Engineer: The target is an HPt domain-containing protein from Pseudomonadota, possibly just one domain of it: MANSKHKQLDAINLSHGARVLGDEKTAKDLLAMFIQKLPIYQDEIHGHVAKQRFLELKEAIHGLKGATCYTSTPLLHAKVGEIDAFLSSNQFAIAPRETEKQQLVKLIAAMDHHIDDLQAHYEILIKS

The starting design is an 84-residue minibinder: MKLPEKQEQTVKIGNSELFIKYDKITEDEDGNTVVEYHAELLTVKDGKLKVRSRSGISRKPKDSGISVKAQVIFDALSELESKQ

The two are predicted to dock like this:
């Protein structure tokens, strides 16, 4: 049975974004720009994973996590935050083994699914 | 003139405060708004102050529908968050 501390996070929360940013127009505009930039974030992250550039990956993930702080995307923020924490863990930071690298690939795939979901929610939002 | 209503802005983002000063706003040959800015991102955590700053140039495409404020906030935070 779920309890109140494990509320589902919204893909988009413009009410919260507007409170943080001071107005709804700014929140909507930042979300729109973020949506446009998502493929660029993904390409960078995928490239770093493929080439095992883990320092650069950590920086890219941290940058994406930072972007999700002001783009009204709390679910993606949480998921990117999980990846950021994983990359900073002792298990990964000292010397990632094949099991940690495979877990990383799973986490990135999950992030990609959440990005797809976010884009789908955004398409619904702008059509209403 | 298409300057933001205030030439200095403060935006609270989670545990951080973004301060932006708009130094100069011009228009380029293509009609885009070009903004020279200085930004500081102040984070206070457990009584410790962390300050990150960047001066930069933000370009708002003329037909984007995006406000100058949003364009500058996006660009400033992208630059400040990418530096390690």

How does it sit on the target?

Analyst: The structures and binding outcomes here are all computed predictions, not measurements. The binder's first helix lies against the target, with A70 on target T26 and D29, I73 on L30, F74 on L30, M33 and K37, L77 on Y70, and E81 on G66. Binder K69 forms a salt bridge with target D23.

In the preceding loop, G65 makes a backbone hydrogen bond to target K25, I66 rests on target D29 and M33, and S67 hydrogen-bonds to that same aspartate. From the first strand, V11 meets target L21, and I13 meets target V20, C69 and Y70.

Engineer: Call the best design so far the baseline. Is the binder worse after the mutation E81R?

Analyst: No, it is predicted to bind about the same. The side chain moves from target G66 to C69, and reversing its charge makes little apparent difference. E81 stays.

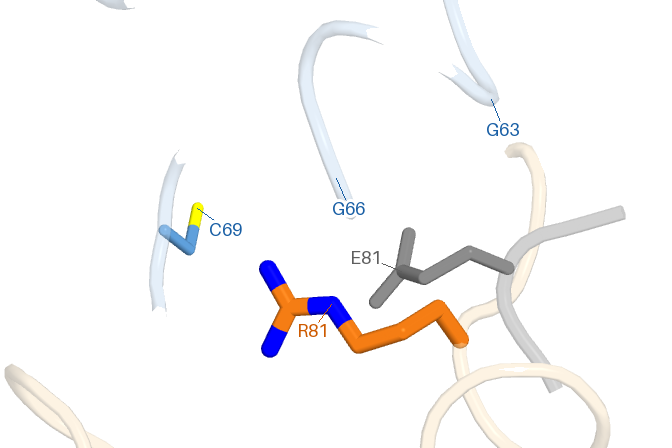
E81R near target G63, G66 and C69, with the old side chain gray, the new one orange and target residues blue. Each close-up shows one of several predicted models, with close polar atoms joined by dashes; the text goes by what most predictions agree on, which may be fewer bonds.

Engineer: True or false: S67N with I73M would cost some binding.

Analyst: True, binding is predicted to drop. N67 keeps the hydrogen bonds to target D29, and M73 touches target T26 as well as L30. Those contacts don't explain the loss, and neither mutation can be blamed alone. Both are set aside.

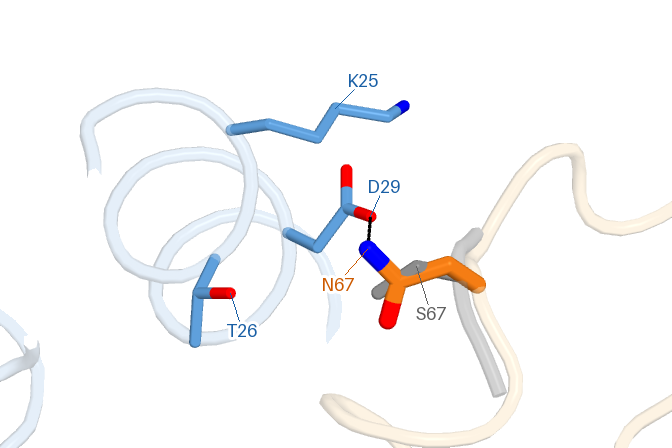
S67N beside target K25, T26 and D29.

Engineer: How would binding shift with I73V?

Analyst: It is expected to weaken, so I73 stays. Valine still meets target L30, but it is a carbon shorter and may fill that hydrophobic space less snugly.

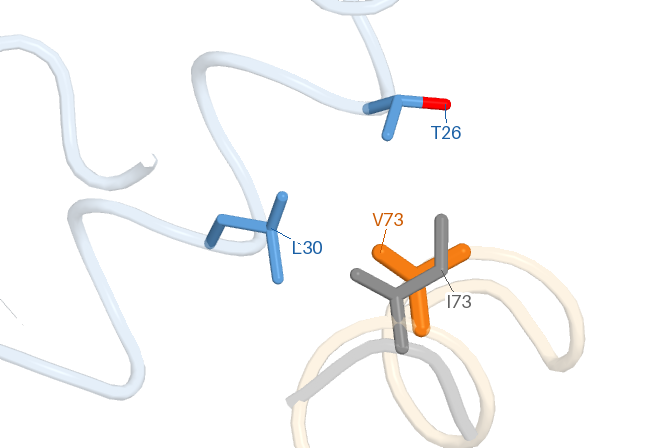
I73V with target T26 and L30.

Engineer: Tell me whether A70E leaves binding better or worse than the baseline.

Analyst: Far worse, by prediction. Alanine sits against target T26 and D29, whereas the variant cannot be placed reliably on the target. Glutamate probably crowds a tight spot while bringing a negative charge next to the aspartate. A70 remains.

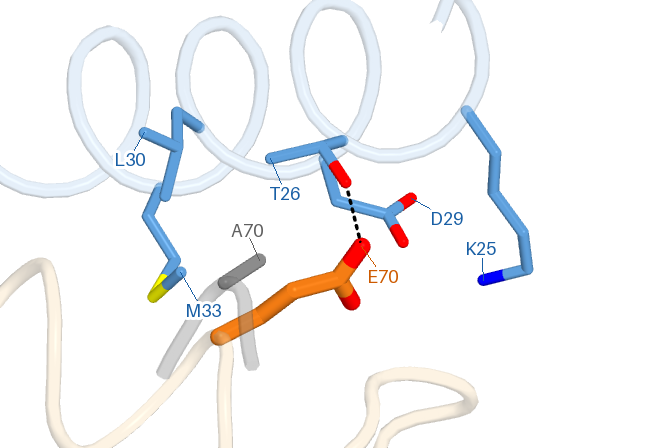
A70E among target K25, T26, D29, L30 and M33.

Engineer: Is S64G harmful or helpful?

Analyst: Harmful, according to the prediction, and it is dropped. Neither residue at this loop position makes a lasting contact with the target. Glycine might loosen the loop leading into the interface, but the contacts offer no explanation.

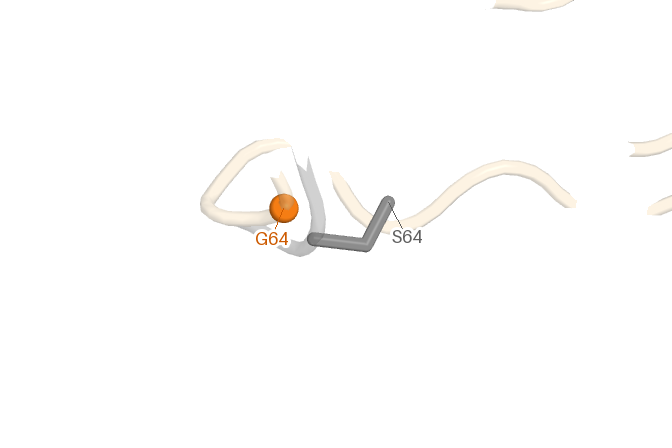
S64G, with no target residue close enough to be drawn.

Engineer: Does S78I make a worse binder than the baseline?

Analyst: Yes, its modelled binding is worse. Serine on the helix grazes target Y70, and isoleucine grazes target Y41 instead. Elsewhere, binder G14 gains a backbone hydrogen bond with target V20, and binder Q71 meets target M33. However, binder V11 loses target L21, and G65 loses its bond to target K25. The larger side chain may shift the binder's seating, and S78 stays.

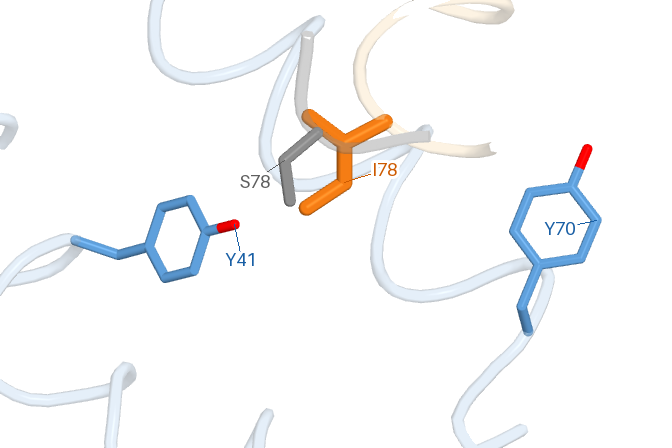
S78I near target Y41 and Y70.

Engineer: True or false: V11K with L77F would sacrifice some binding.

Analyst: False; predicted binding is retained. K11 keeps the contact with target L21 and hydrogen-bonds to its backbone, as binder K69 now does too. F77 spreads from target Y70 onto G66 and A67. The extra contacts bring no net gain, so the baseline stands.

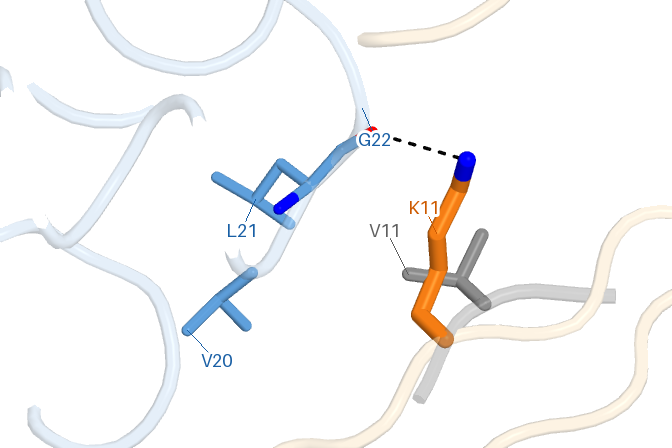
V11K beside target V20, L21 and G22.

Engineer: How would binding change if the binder took on F74W?

Analyst: It is predicted to strengthen. Tryptophan keeps phenylalanine's contacts with target L30, M33 and K37, and also reaches F34 and Y70. Its larger double ring seems to fill this mostly hydrophobic patch between target helices more completely. This variant becomes the baseline.

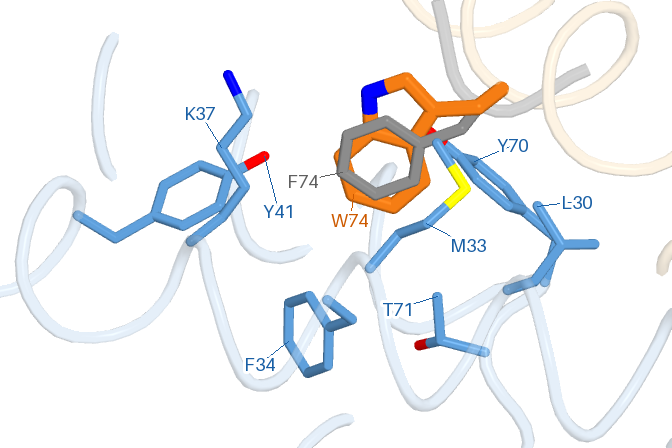
F74W among target L30, M33, F34, K37 and Y70.

Engineer: Does K69R leave binding better or worse than that baseline?

Analyst: Neither; computed binding looks about equal. Both side chains form the salt bridge with target D23. Lysine rests against target T26, while arginine hydrogen-bonds to it and to the backbone of target L21. The shared positive charge may be what counts. K69 stays.

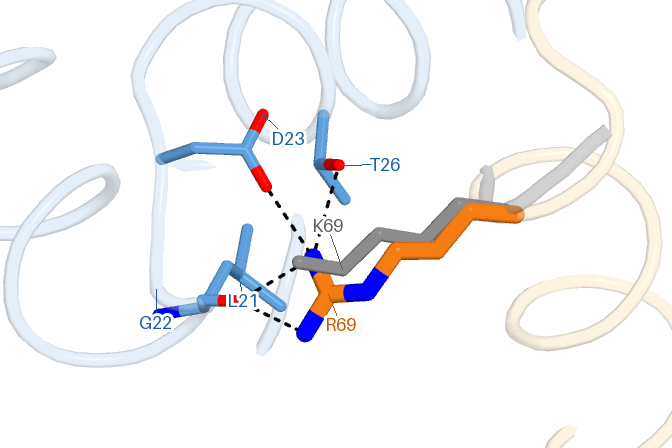
K69R with target L21, G22, D23 and T26.

Engineer: Is I13K together with W74F harmful or helpful?

Analyst: Harmful, the prediction suggests, and neither is kept. On the strand, lysine gives up isoleucine's contacts with target C69 and Y70. F74 no longer reaches target F34 or Y70, and binder A70 loses a contact with target L30. Undoing the tryptophan's gain probably contributes, but the lysine's share is unclear.

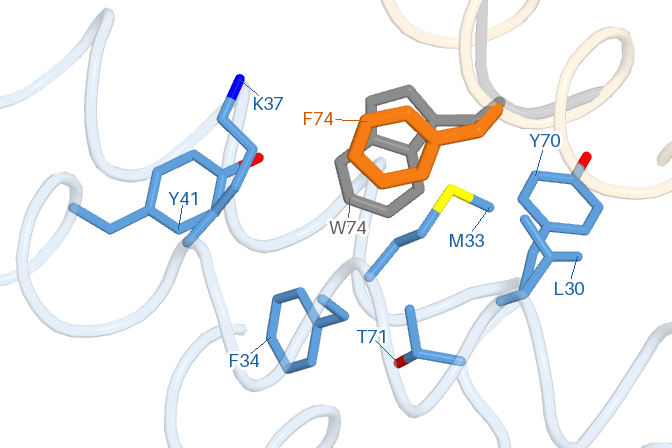
W74F among target L30, M33, F34, K37 and Y70.

Engineer: Is the binder any worse after I66F?

Analyst: No, it is expected to bind about the same. The ring adds target A32 to this loop residue's contacts with D29 and M33, and binder Q71 also meets target M33. Isoleucine seems to cover that surface well enough, and it remains.

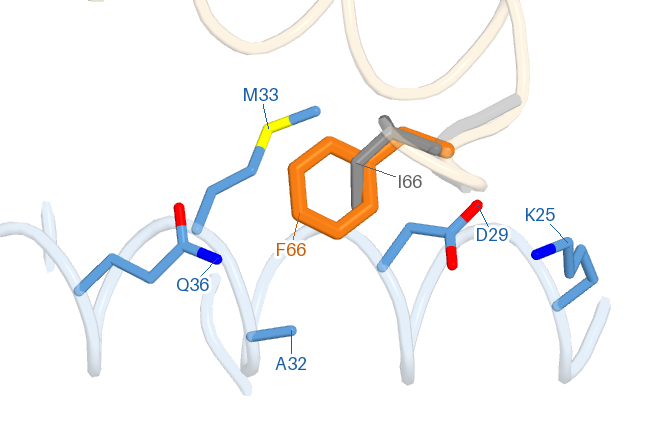
I66F near target D29, A32 and M33.

Engineer: True or false: L77M would cost the binder some of its binding.

Analyst: False; it gains predicted binding, and M77 joins W74 in the baseline. Leucine and methionine both lie against target Y70, so the contacts alone don't explain it. The flexible, unbranched methionine may settle more comfortably against the aromatic ring.

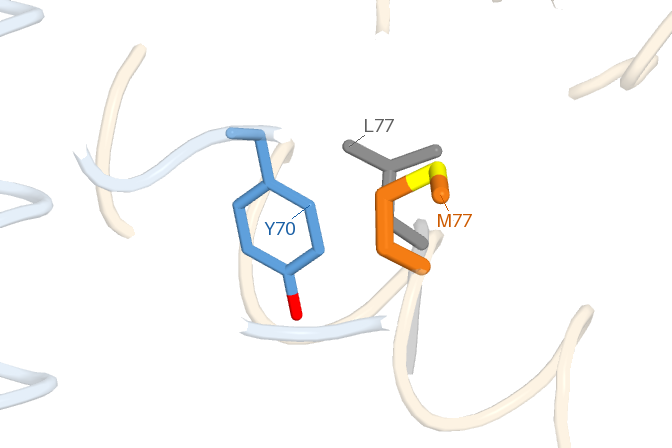
L77M beside target Y70.

Engineer: How would binding respond to V11I?

Analyst: It would probably not shift, going by the prediction. The extra carbon reaches target V20 while keeping L21, but that small addition from the strand brings no evident benefit. V11 stays.

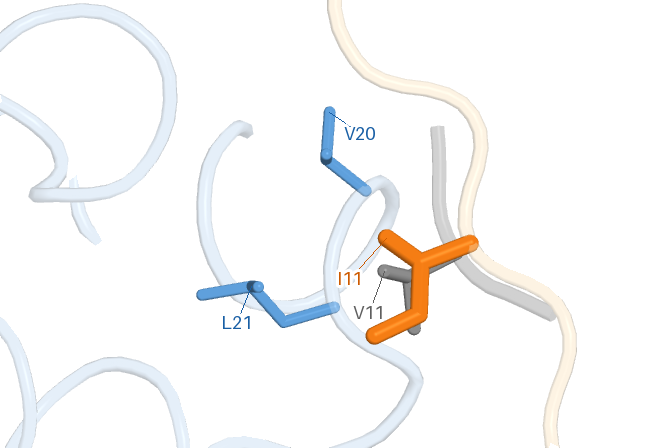
V11I with target V20 and L21.

Engineer: Tell me whether A70K with E81M binds better or worse than the baseline.

Analyst: Far worse in the prediction, so both are discarded. In the baseline, A70 nestles against target T26, D29 and L30, and E81 only brushes target G66 and A67. The variant has no dependable bound arrangement. A long side chain at binder position 70 is the likelier cause, given A70E, though this pair does not isolate it.

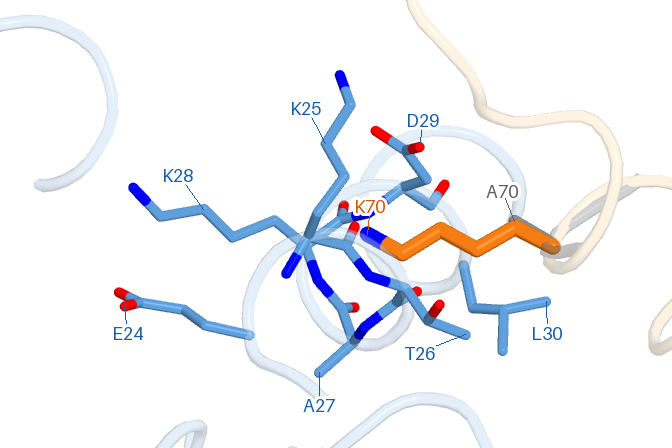
A70K, with the variant laid onto the earlier design's pose, near target K25, T26, D29 and L30.

Engineer: Does I73Y help or harm?

Analyst: It harms predicted binding greatly. Tyrosine keeps target L30 and adds L21 and Y70, but binder I13 loses its own contact with target Y70. The bulky ring may disrupt the packing where the binder's helix and strand meet the target. Since the smaller valine also does worse, the site seems to suit isoleucine's size and shape. I73 remains.

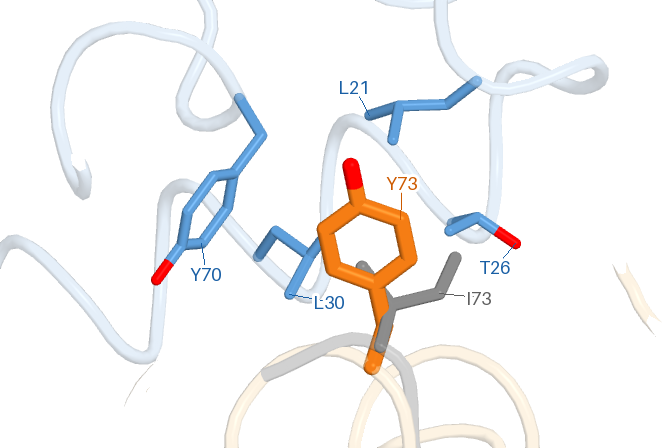
I73Y among target L21, T26, L30 and Y70.

Engineer: Is the binder worse with E81I?

Analyst: No, modelled binding is about the same. Isoleucine rests on target G66, where glutamate only skims G66 and A67. As with arginine, the chemistry at this end of the helix seems to matter little. The baseline keeps E81.

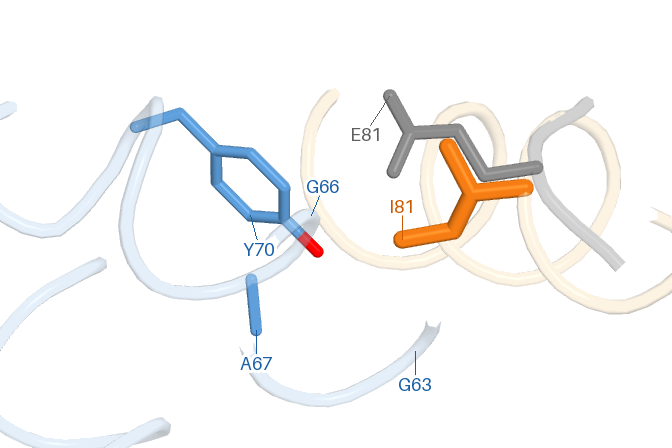
E81I near target G63, G66, A67 and Y70.

Engineer: True or false: W74Y would give up some binding.

Analyst: True, a loss is predicted. Tyrosine touches target L30, M33 and K37 but misses F34 and Y70, just as phenylalanine does. A single ring appears too small to span the patch, even with a hydroxyl added. W74 stays.

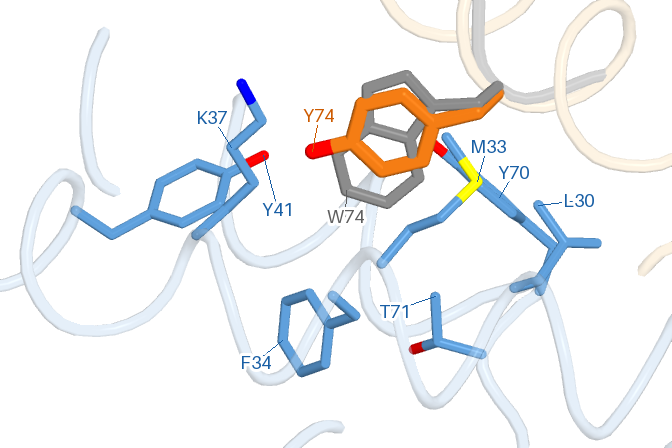
W74Y among target L30, M33, F34, K37 and Y70.

Engineer: How would binding shift with M77F and E81L together?

Analyst: It is expected to weaken, and neither is carried forward. F77 still lies on target Y70, and L81 now rests against target G66 and Y70. Losing methionine's fit is a plausible cause, since binder position 81 tolerates other single mutations, but the two effects can't be separated.

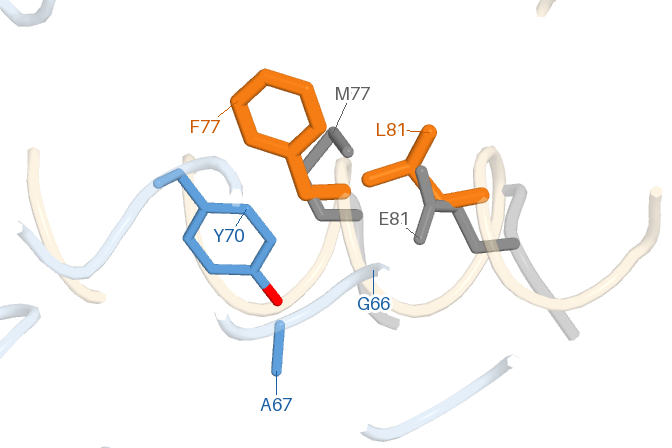
E81L and M77F beside target G66, A67 and Y70.

Engineer: Does L42S with R54V leave binding better or worse than the baseline?

Analyst: Better, by prediction, and both enter the baseline. They sit on the binder's third and fourth strands, and neither position holds a contact with the target before or after. The effect may be indirect, through the binder's own fold, but the contacts don't explain it and neither mutation can take the credit alone.

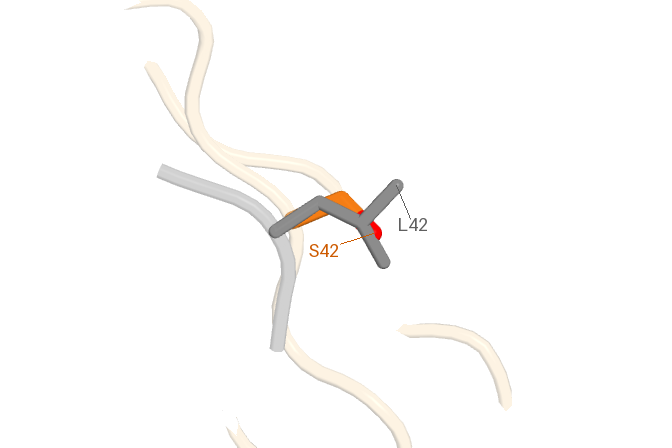
L42S, with no target residue near enough to be drawn.

Engineer: Which design is best overall?

Analyst: The one carrying L42S, R54V, F74W and L77M. It is predicted to bind far better than the start, with a confidently modelled interface. Its sequence is: MKLPEKQEQTVKIGNSELFIKYDKITEDEDGNTVVEYHAELSTVKDGKLKVRSVSGISRKPKDSGISVKAQVIWDAMSELESKQ

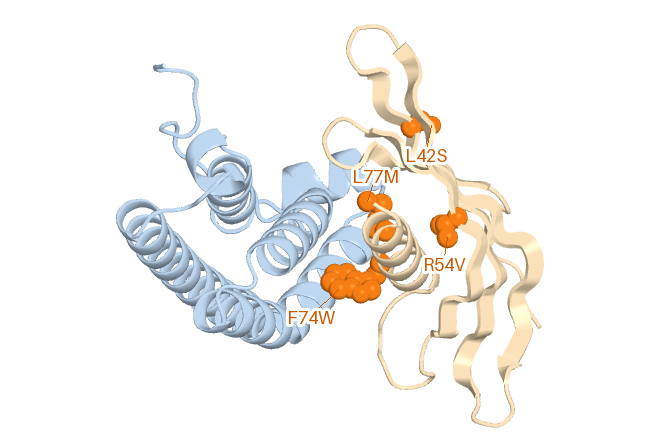
The whole final complex, with the target pale blue, the binder pale orange and side chains that differ from the start as orange spheres.

Engineer: What does this target want from a binder?

Analyst: The predictions favor a closely fitted hydrophobic helix face over target L30, M33, F34 and Y70. On the binder, that means a small alanine at 70, isoleucine at 73, tryptophan at 74 to span the patch, and methionine at 77 against the target's tyrosine.

Around that core, the favored design keeps hydrophobic I13 on target C69 and Y70, and a backbone hydrogen bond between binder K12 and target V20. A positive side chain at binder position 69 pairs with target D23, while the binder's loop hydrogen-bonds to target K25 and D29 through G65 and S67. Binder positions 11, 66 and 81 allow some variation, and the pair S42 and V54 is favored away from the interface.

The predictions argue against long, charged side chains at binder position 70, a smaller or much bulkier residue at 73, a single ring at 74, glycine at 64 and isoleucine at 78. They appear to reward fit at the core, since added contacts around the edges often leave computed binding unchanged.